The binder covers a patch of signal peptidase I, from Pseudomonadota, where strands bearing aromatic and basic side chains meet several loops. All structures and binding effects described here are computed estimates that only experiments could confirm.

Target sequence: MKPVFGNAADPALSSRGWFVGHFMPGEDNPLRTHDVEMKWFAHAKGETRSEWSPPSPVRTLNILVRGRFVLLFPDEEVLLQHEGDYVFFGPDIAHSYRCEEDSVIMTVRWPSGPR

The starting minibinder, 65 residues long: SLEDMTRKEQEEVYKEEIPVLQEKLKELKEELKNNGGLSEKERRELKEEIADTEGQIVIDKAPPV

Here is the predicted structure of the unmutated complex.
């Protein structure tokens, strides 16, 4: 199999920033997998979310590519402010966020599957 | 278009899509289950459409982070 390459920010290669996971098109697409799903997404300064994402069975890793971004959990906050800062959470924890400066977050979740 | 919307407006569009996709999914699954006249090719295409619809639902439900 030949290497597959692209740009995670290219909207032609993703769906709402998702570029790896079970939902990727093509029967022979090596980025179509149940092992993991990945998203690359830009958040604007001032974005916040009053709703909390409910607990789920998946594990999540958020990695800051650039910016200043706060993950909110029921009992704590985690600030991501240096390139490469990350937070791992789940399964079964609610979360939300606050974006303090224009940021890019890479999200990795596993496993990937219908739910 | 979605690119011209705020994040909050985009999330509302996605929330509105979910029940539409869920109904489409039910109809596709019932056709696969109940239509014995499908060719092998038609059955494969229907399974692919089911998988695509399931994937769209997962993406629409996904938290922003």
């Amino acid at each position: 199999m030949k290497p597959v390459f692209g740009n995670a920010a290219d909207p032609a290669l993703s769906s709402r920033g998702w570029f790896v996971g079970h939902f990727m098109p093509g029967e022979d697409n090596p980025l179509r997998t149940h092992d993991v799903e990945m998203k690359w997404f830009a958040h604007a300064k001032g974005e916040t979310r009053s709703e909390w994402s409910p607990p789920s069975p998946v594990r999540t890793l958020n990695i800051l590519v650039r910016g200043r971004f706060v993950l909110l959990f029921p009992d704590e906050e985690v600030l991501l402010q240096h390139e490469g800062d990350y937070v791992f959470f789940g399964p079964d924890i609610a979360h939300s966020y606050r974006c303090e400066e224009d940021s890019v977050i890479m999200t990795v979740r596993w496993p990937s599957g219908p739910r | 278009s979605l690119e011209d919307m705020t994040r909050k407006e985009q999330e509302e569009v996605y929330k509105e899509e979910i029940p539409v996709l869920q109904e489409k999914l039910k109809e596709l699954k019932e056709e696969l289950k109940n239509n014995g006249g499908l060719s092998e090719k038609e059955r494969r295409e229907l399974k692919e459409e089911i998988a695509d619809t399931e994937g769209q639902i997962v993406i629409d439900k996904a938290p922003p982070v």

In the binder's first helix, R7 meets target F41 and E47. In the second, I59 rests against target R16, W18 and F23. The tail, A62 to V65, runs from target W18 toward F69 and Y97. Each step edits the parent sequence, meaning the best design so far.

Q: What does D60N do in the second helix?

A: The modelled interface holds steady, and the edit is not kept. Neutral asparagine trades a salt bridge with target R16 for a backbone hydrogen bond, suggesting that this charge pair is dispensable.

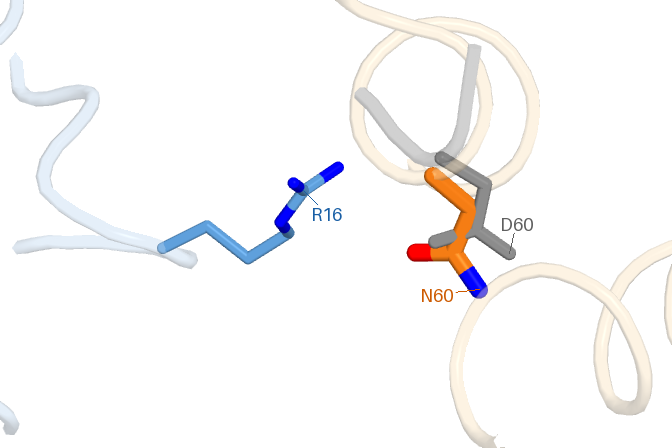
D60N beside target R16, with the old side chain gray, the new one orange and the target blue. Throughout, dashed lines are the polar contacts of just the one model drawn; a bond that most other predictions lack is treated as absent in the text.

Q: What about two tyrosines where that helix meets the tail, K61Y+P63Y?

A: The modelled interface deteriorates. K61 only grazes target R115, but P63 nestles against target S53, H95 and R109. The variant has no reliable placement; losing the rigid proline may matter, though neither edit is tested alone.

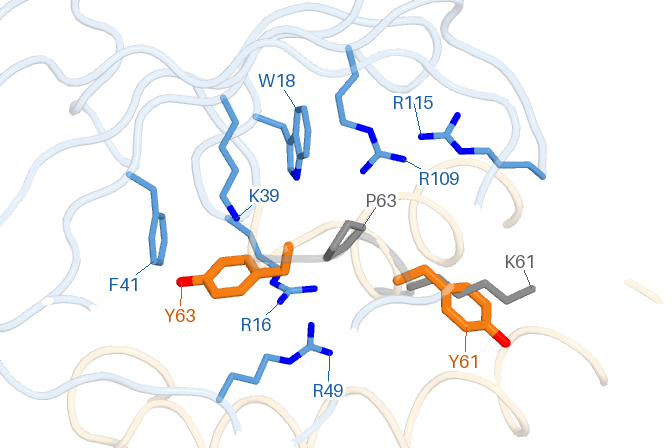
K61Y+P63Y overlaid on the parent pose, near target R49, R109 and R115.

Q: How does Y14W+I59N+A62Q+P64K fare, across both helices and the tail?

A: It makes the modelled interface deteriorate, leaving the pose uncertain. Polar groups replace I59 and A62 against target W18, and lysine replaces P64 near the positive target K39 and R49. These could all be costly, as could losing Y14's hydrogen bond to target R16.

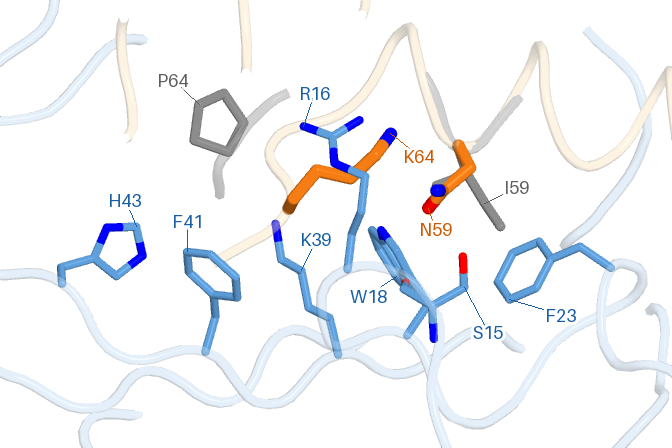
I59N and P64K superimposed on the parent pose, with target W18, F23 and K39.

Q: And R7D+Y14G+P63N+V65Q, in the first helix and tail?

A: Again the modelled interface deteriorates, with no dependable pose. R7D reverses the charge facing target E47, Y14G removes the ring against target R16, and the tail trades nonpolar side chains for amides. Their effects cannot be separated.

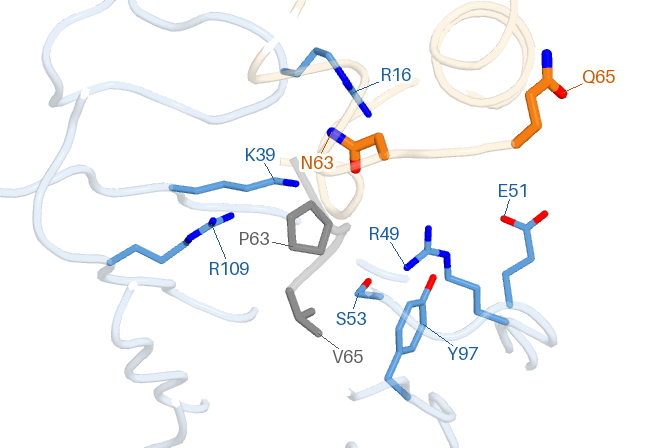
P63N and V65Q laid over the parent pose, near target S53, Y97 and R109.

Q: Suppose the second helix takes a nonpolar residue, D60L?

A: The modelled interface is essentially unchanged. Leucine leans on target R16 in place of the salt bridge, while binder I59 gains target S15 and binder R7 loses some contacts. The aspartate again seems optional.

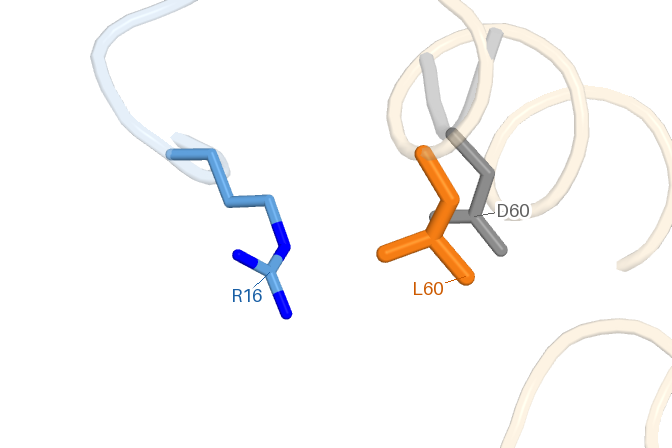
D60L next to target R16.

Q: What follows from two serines, I59S+V65S?

A: The modelled interface deteriorates. In the parent sequence, I59 lies against target W18 and F23, and the terminal V65 against target F69 and Y97. The variant cannot be placed confidently, but small, polar serines probably cover such rings poorly.

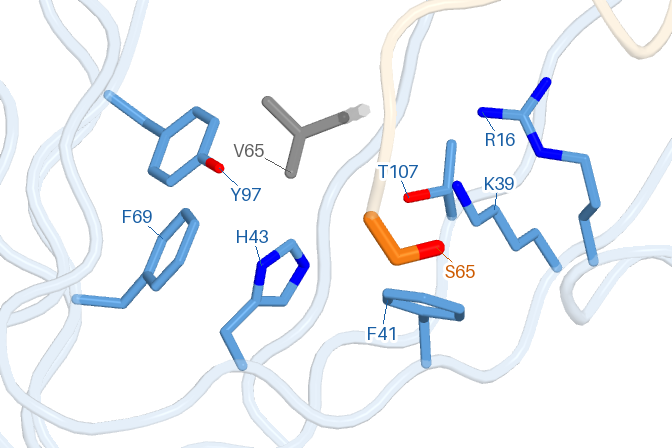
V65S overlaid on the parent pose, near target F69 and Y97.

Q: How about one edit in each helix, R7Y+E48K?

A: The modelled interface stays level, so the starting design remains the parent sequence. Tyrosine gives up the salt bridge to target E47, but hydrogen bonds to target K39 and touches F41 and H43. E48K removes a like-charge pairing with target E27 without finding a steady partner.

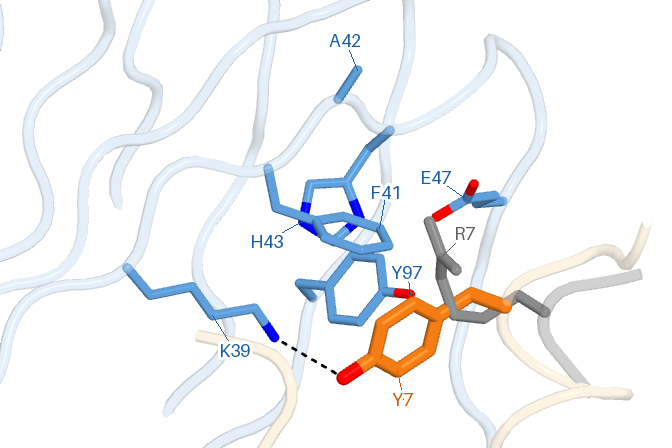
R7Y among target K39, F41, H43 and E47.

Q: What happens with A62L+P64E in the tail?

A: The modelled interface improves, and both edits enter the parent sequence. Leucine reaches target F23 as well as W18, and its backbone bonds to target R16. Glutamate keeps the backbone bond to target K39 and adds salt bridges to target R16 and K39. Fuller packing and complementary charge may both contribute.

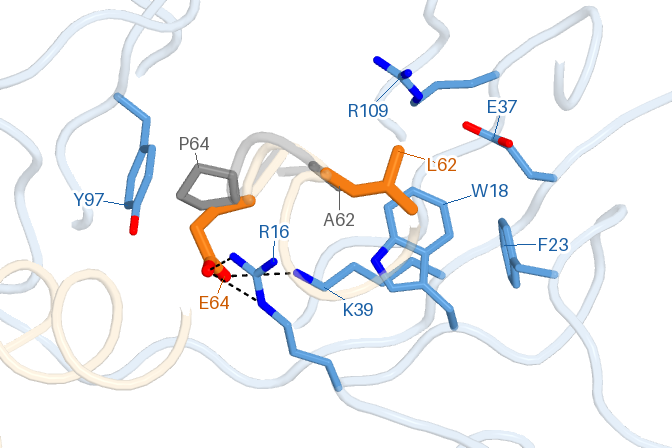
A62L+P64E with target R16, W18, F23 and K39.

Q: What does E12Q do in the first helix?

A: It leaves the modelled interface about the same and is set aside. Neither glutamate nor glutamine makes lasting contact with the target here.

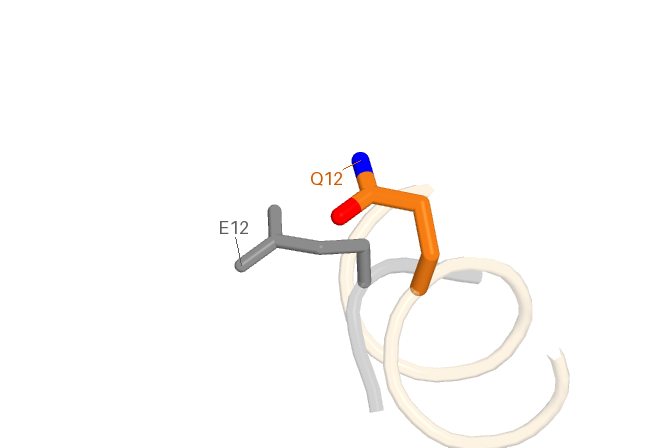
E12Q, with no target residue close enough to draw.

Q: What if the tail takes another proline, L62P?

A: The modelled interface deteriorates. The binder shifts, and proline merely brushes target R49, losing leucine's contacts with target W18, F23 and R16. Its short reach, constrained backbone and missing amide hydrogen are plausible causes.

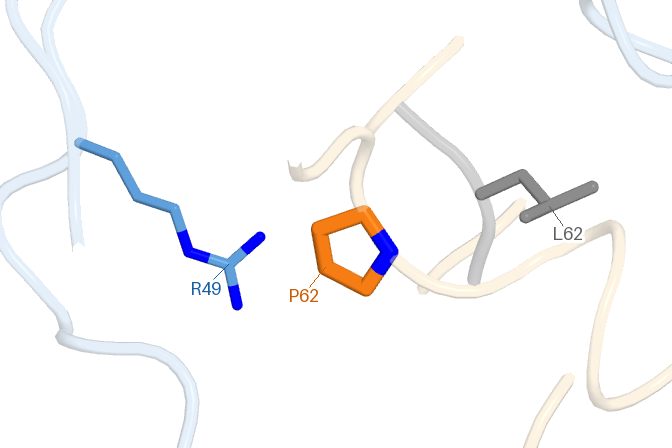
L62P near target R49, with the parent binder laid onto the new pose.

Q: How does E48Q+G55L play out in the second helix?

A: The modelled interface deteriorates sharply, and no trustworthy pose emerges. E48 now has a salt bridge to target R32, which glutamine cannot keep. G55 just reaches target F23, so leucine may crowd that spot, though this step cannot isolate a cause.

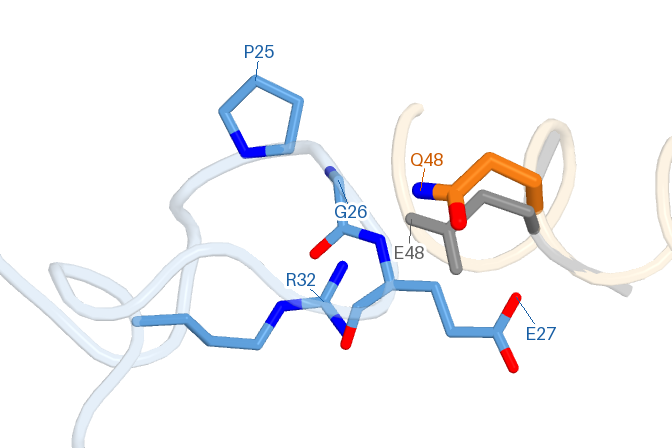
E48Q superimposed on the parent pose, beside target E27 and R32.

Q: What does D60N do in the present parent sequence?

A: This time the modelled interface improves, and the edit is kept. Position 60 goes from a backbone bond with target R16 to a glancing touch. Binder E11 switches from target R49 to R16, while binder E64 switches the opposite way and hydrogen bonds to target Y97. The benefit may lie in this rearrangement, unavailable before E64 arrives.

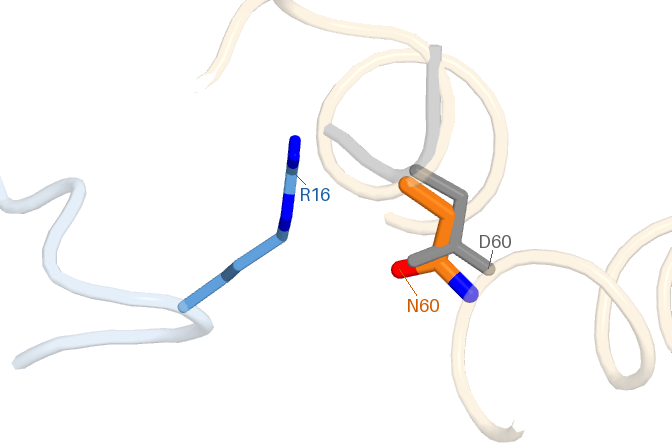
D60N alongside target R16.

Q: Where does R7Y+E48Q+I59R+L62M lead?

A: To a large deterioration of the modelled interface. Y7 and Q48 lose salt bridges to target E47 and R32, respectively. R59 brings charge against target W18 and F23, and M62 trades target F23 for E37. Lost charge pairs and poorer aromatic cover may share the blame.

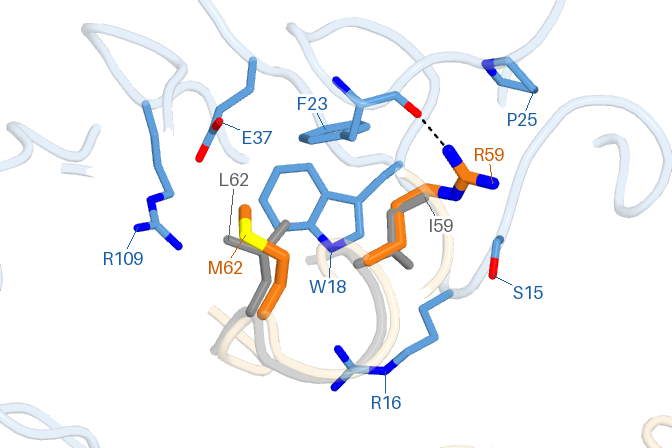
I59R and L62M near target W18, F23 and E37.

Q: And R7L+Y14E+Q56H+K61N, spread over both helices?

A: Here the modelled interface deteriorates markedly. L7 still touches target E47 but loses the salt bridge and its contacts with target F41 and A42. H56 drops the hydrogen bond to target S15, and N61 has no steady partner. A new salt bridge from E14 to target R16 apparently cannot compensate.

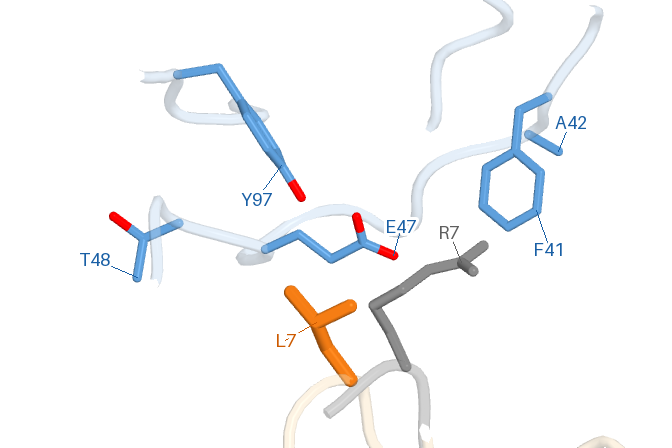
R7L beside target F41, A42 and E47.

Q: What about an aromatic in the second helix, I59W?

A: The modelled interface deteriorates severely. Isoleucine fits against target S15, R16 and F23, whereas the tryptophan variant has no convincing placement. The site probably lacks room for the double ring.

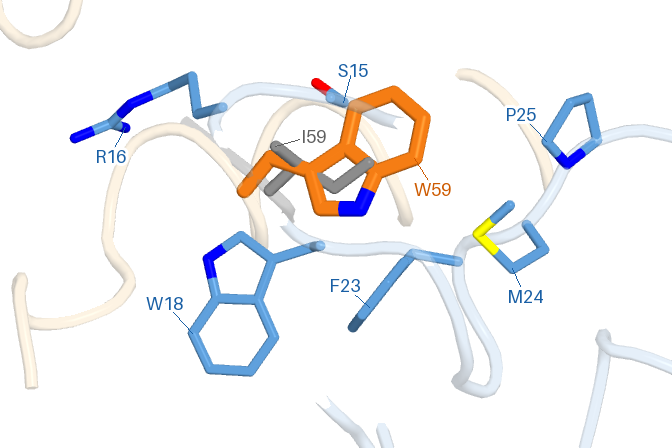
I59W overlaid on the parent pose, among target S15, R16, W18 and F23.

Q: What comes of E3K+E12Q+L25A+E48Q?

A: The modelled interface improves, and all four edits are carried forward. Position 3, in the opening loop, and positions 12 and 25, in the first helix, make no steady target contact. Q48 stays against target G26 and E27 but loses its salt bridge to target R32, as does binder D52, while binder P63 gains target H95. These contacts do not clearly explain the improvement.

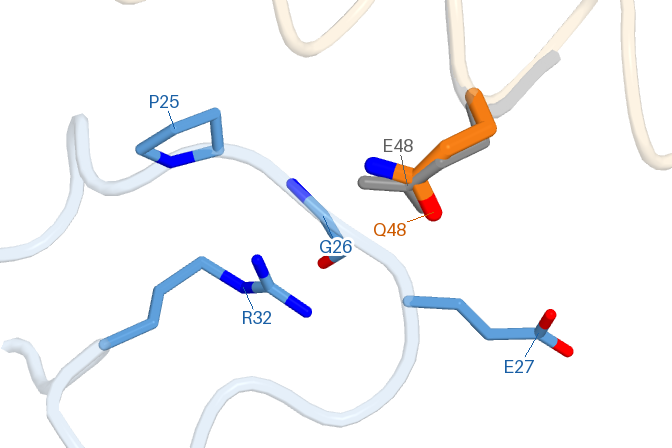
E48Q with target P25, G26, E27 and R32.

The best design overall carries E3K+E12Q+L25A+E48Q+D60N+A62L+P64E. Its modelled interface is confidently predicted and greatly improved over the start.

Final sequence: SLKDMTRKEQEQVYKEEIPVLQEKAKELKEELKNNGGLSEKERRELKQEIADTEGQIVINKLPEV

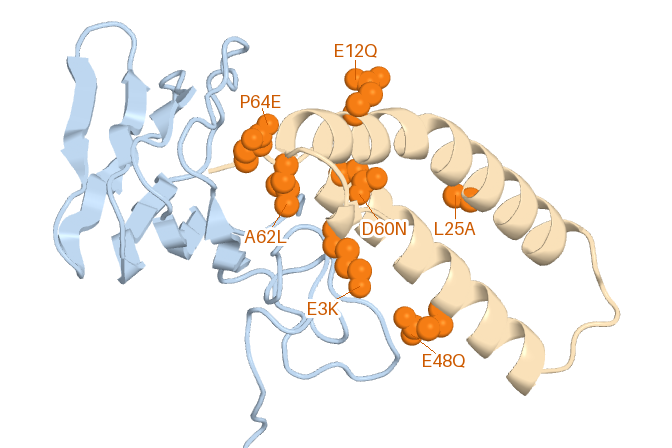
The final complex, target pale blue and binder pale orange, with side chains that differ from the start as orange spheres.

So what does this target want? The predictions favor medium-sized nonpolar side chains on its aromatic rings: binder I59 and L62 at the target's W18 and F23 patch, P63 by target H95, and V65 on target F69 and Y97. Around these, they favor complementary charges, with binder R7 facing target E47 and binder E11 and E64 facing target R16 and R49. Neutral asparagine is preferred at binder position 60 once L62 and E64 are present.

The predictions disfavor tryptophan at binder position 59 and proline at 62. Less certainly, since those edits come in combinations, they also argue against bulk at 55, polar side chains at 59 or 65, and replacing the proline at 63.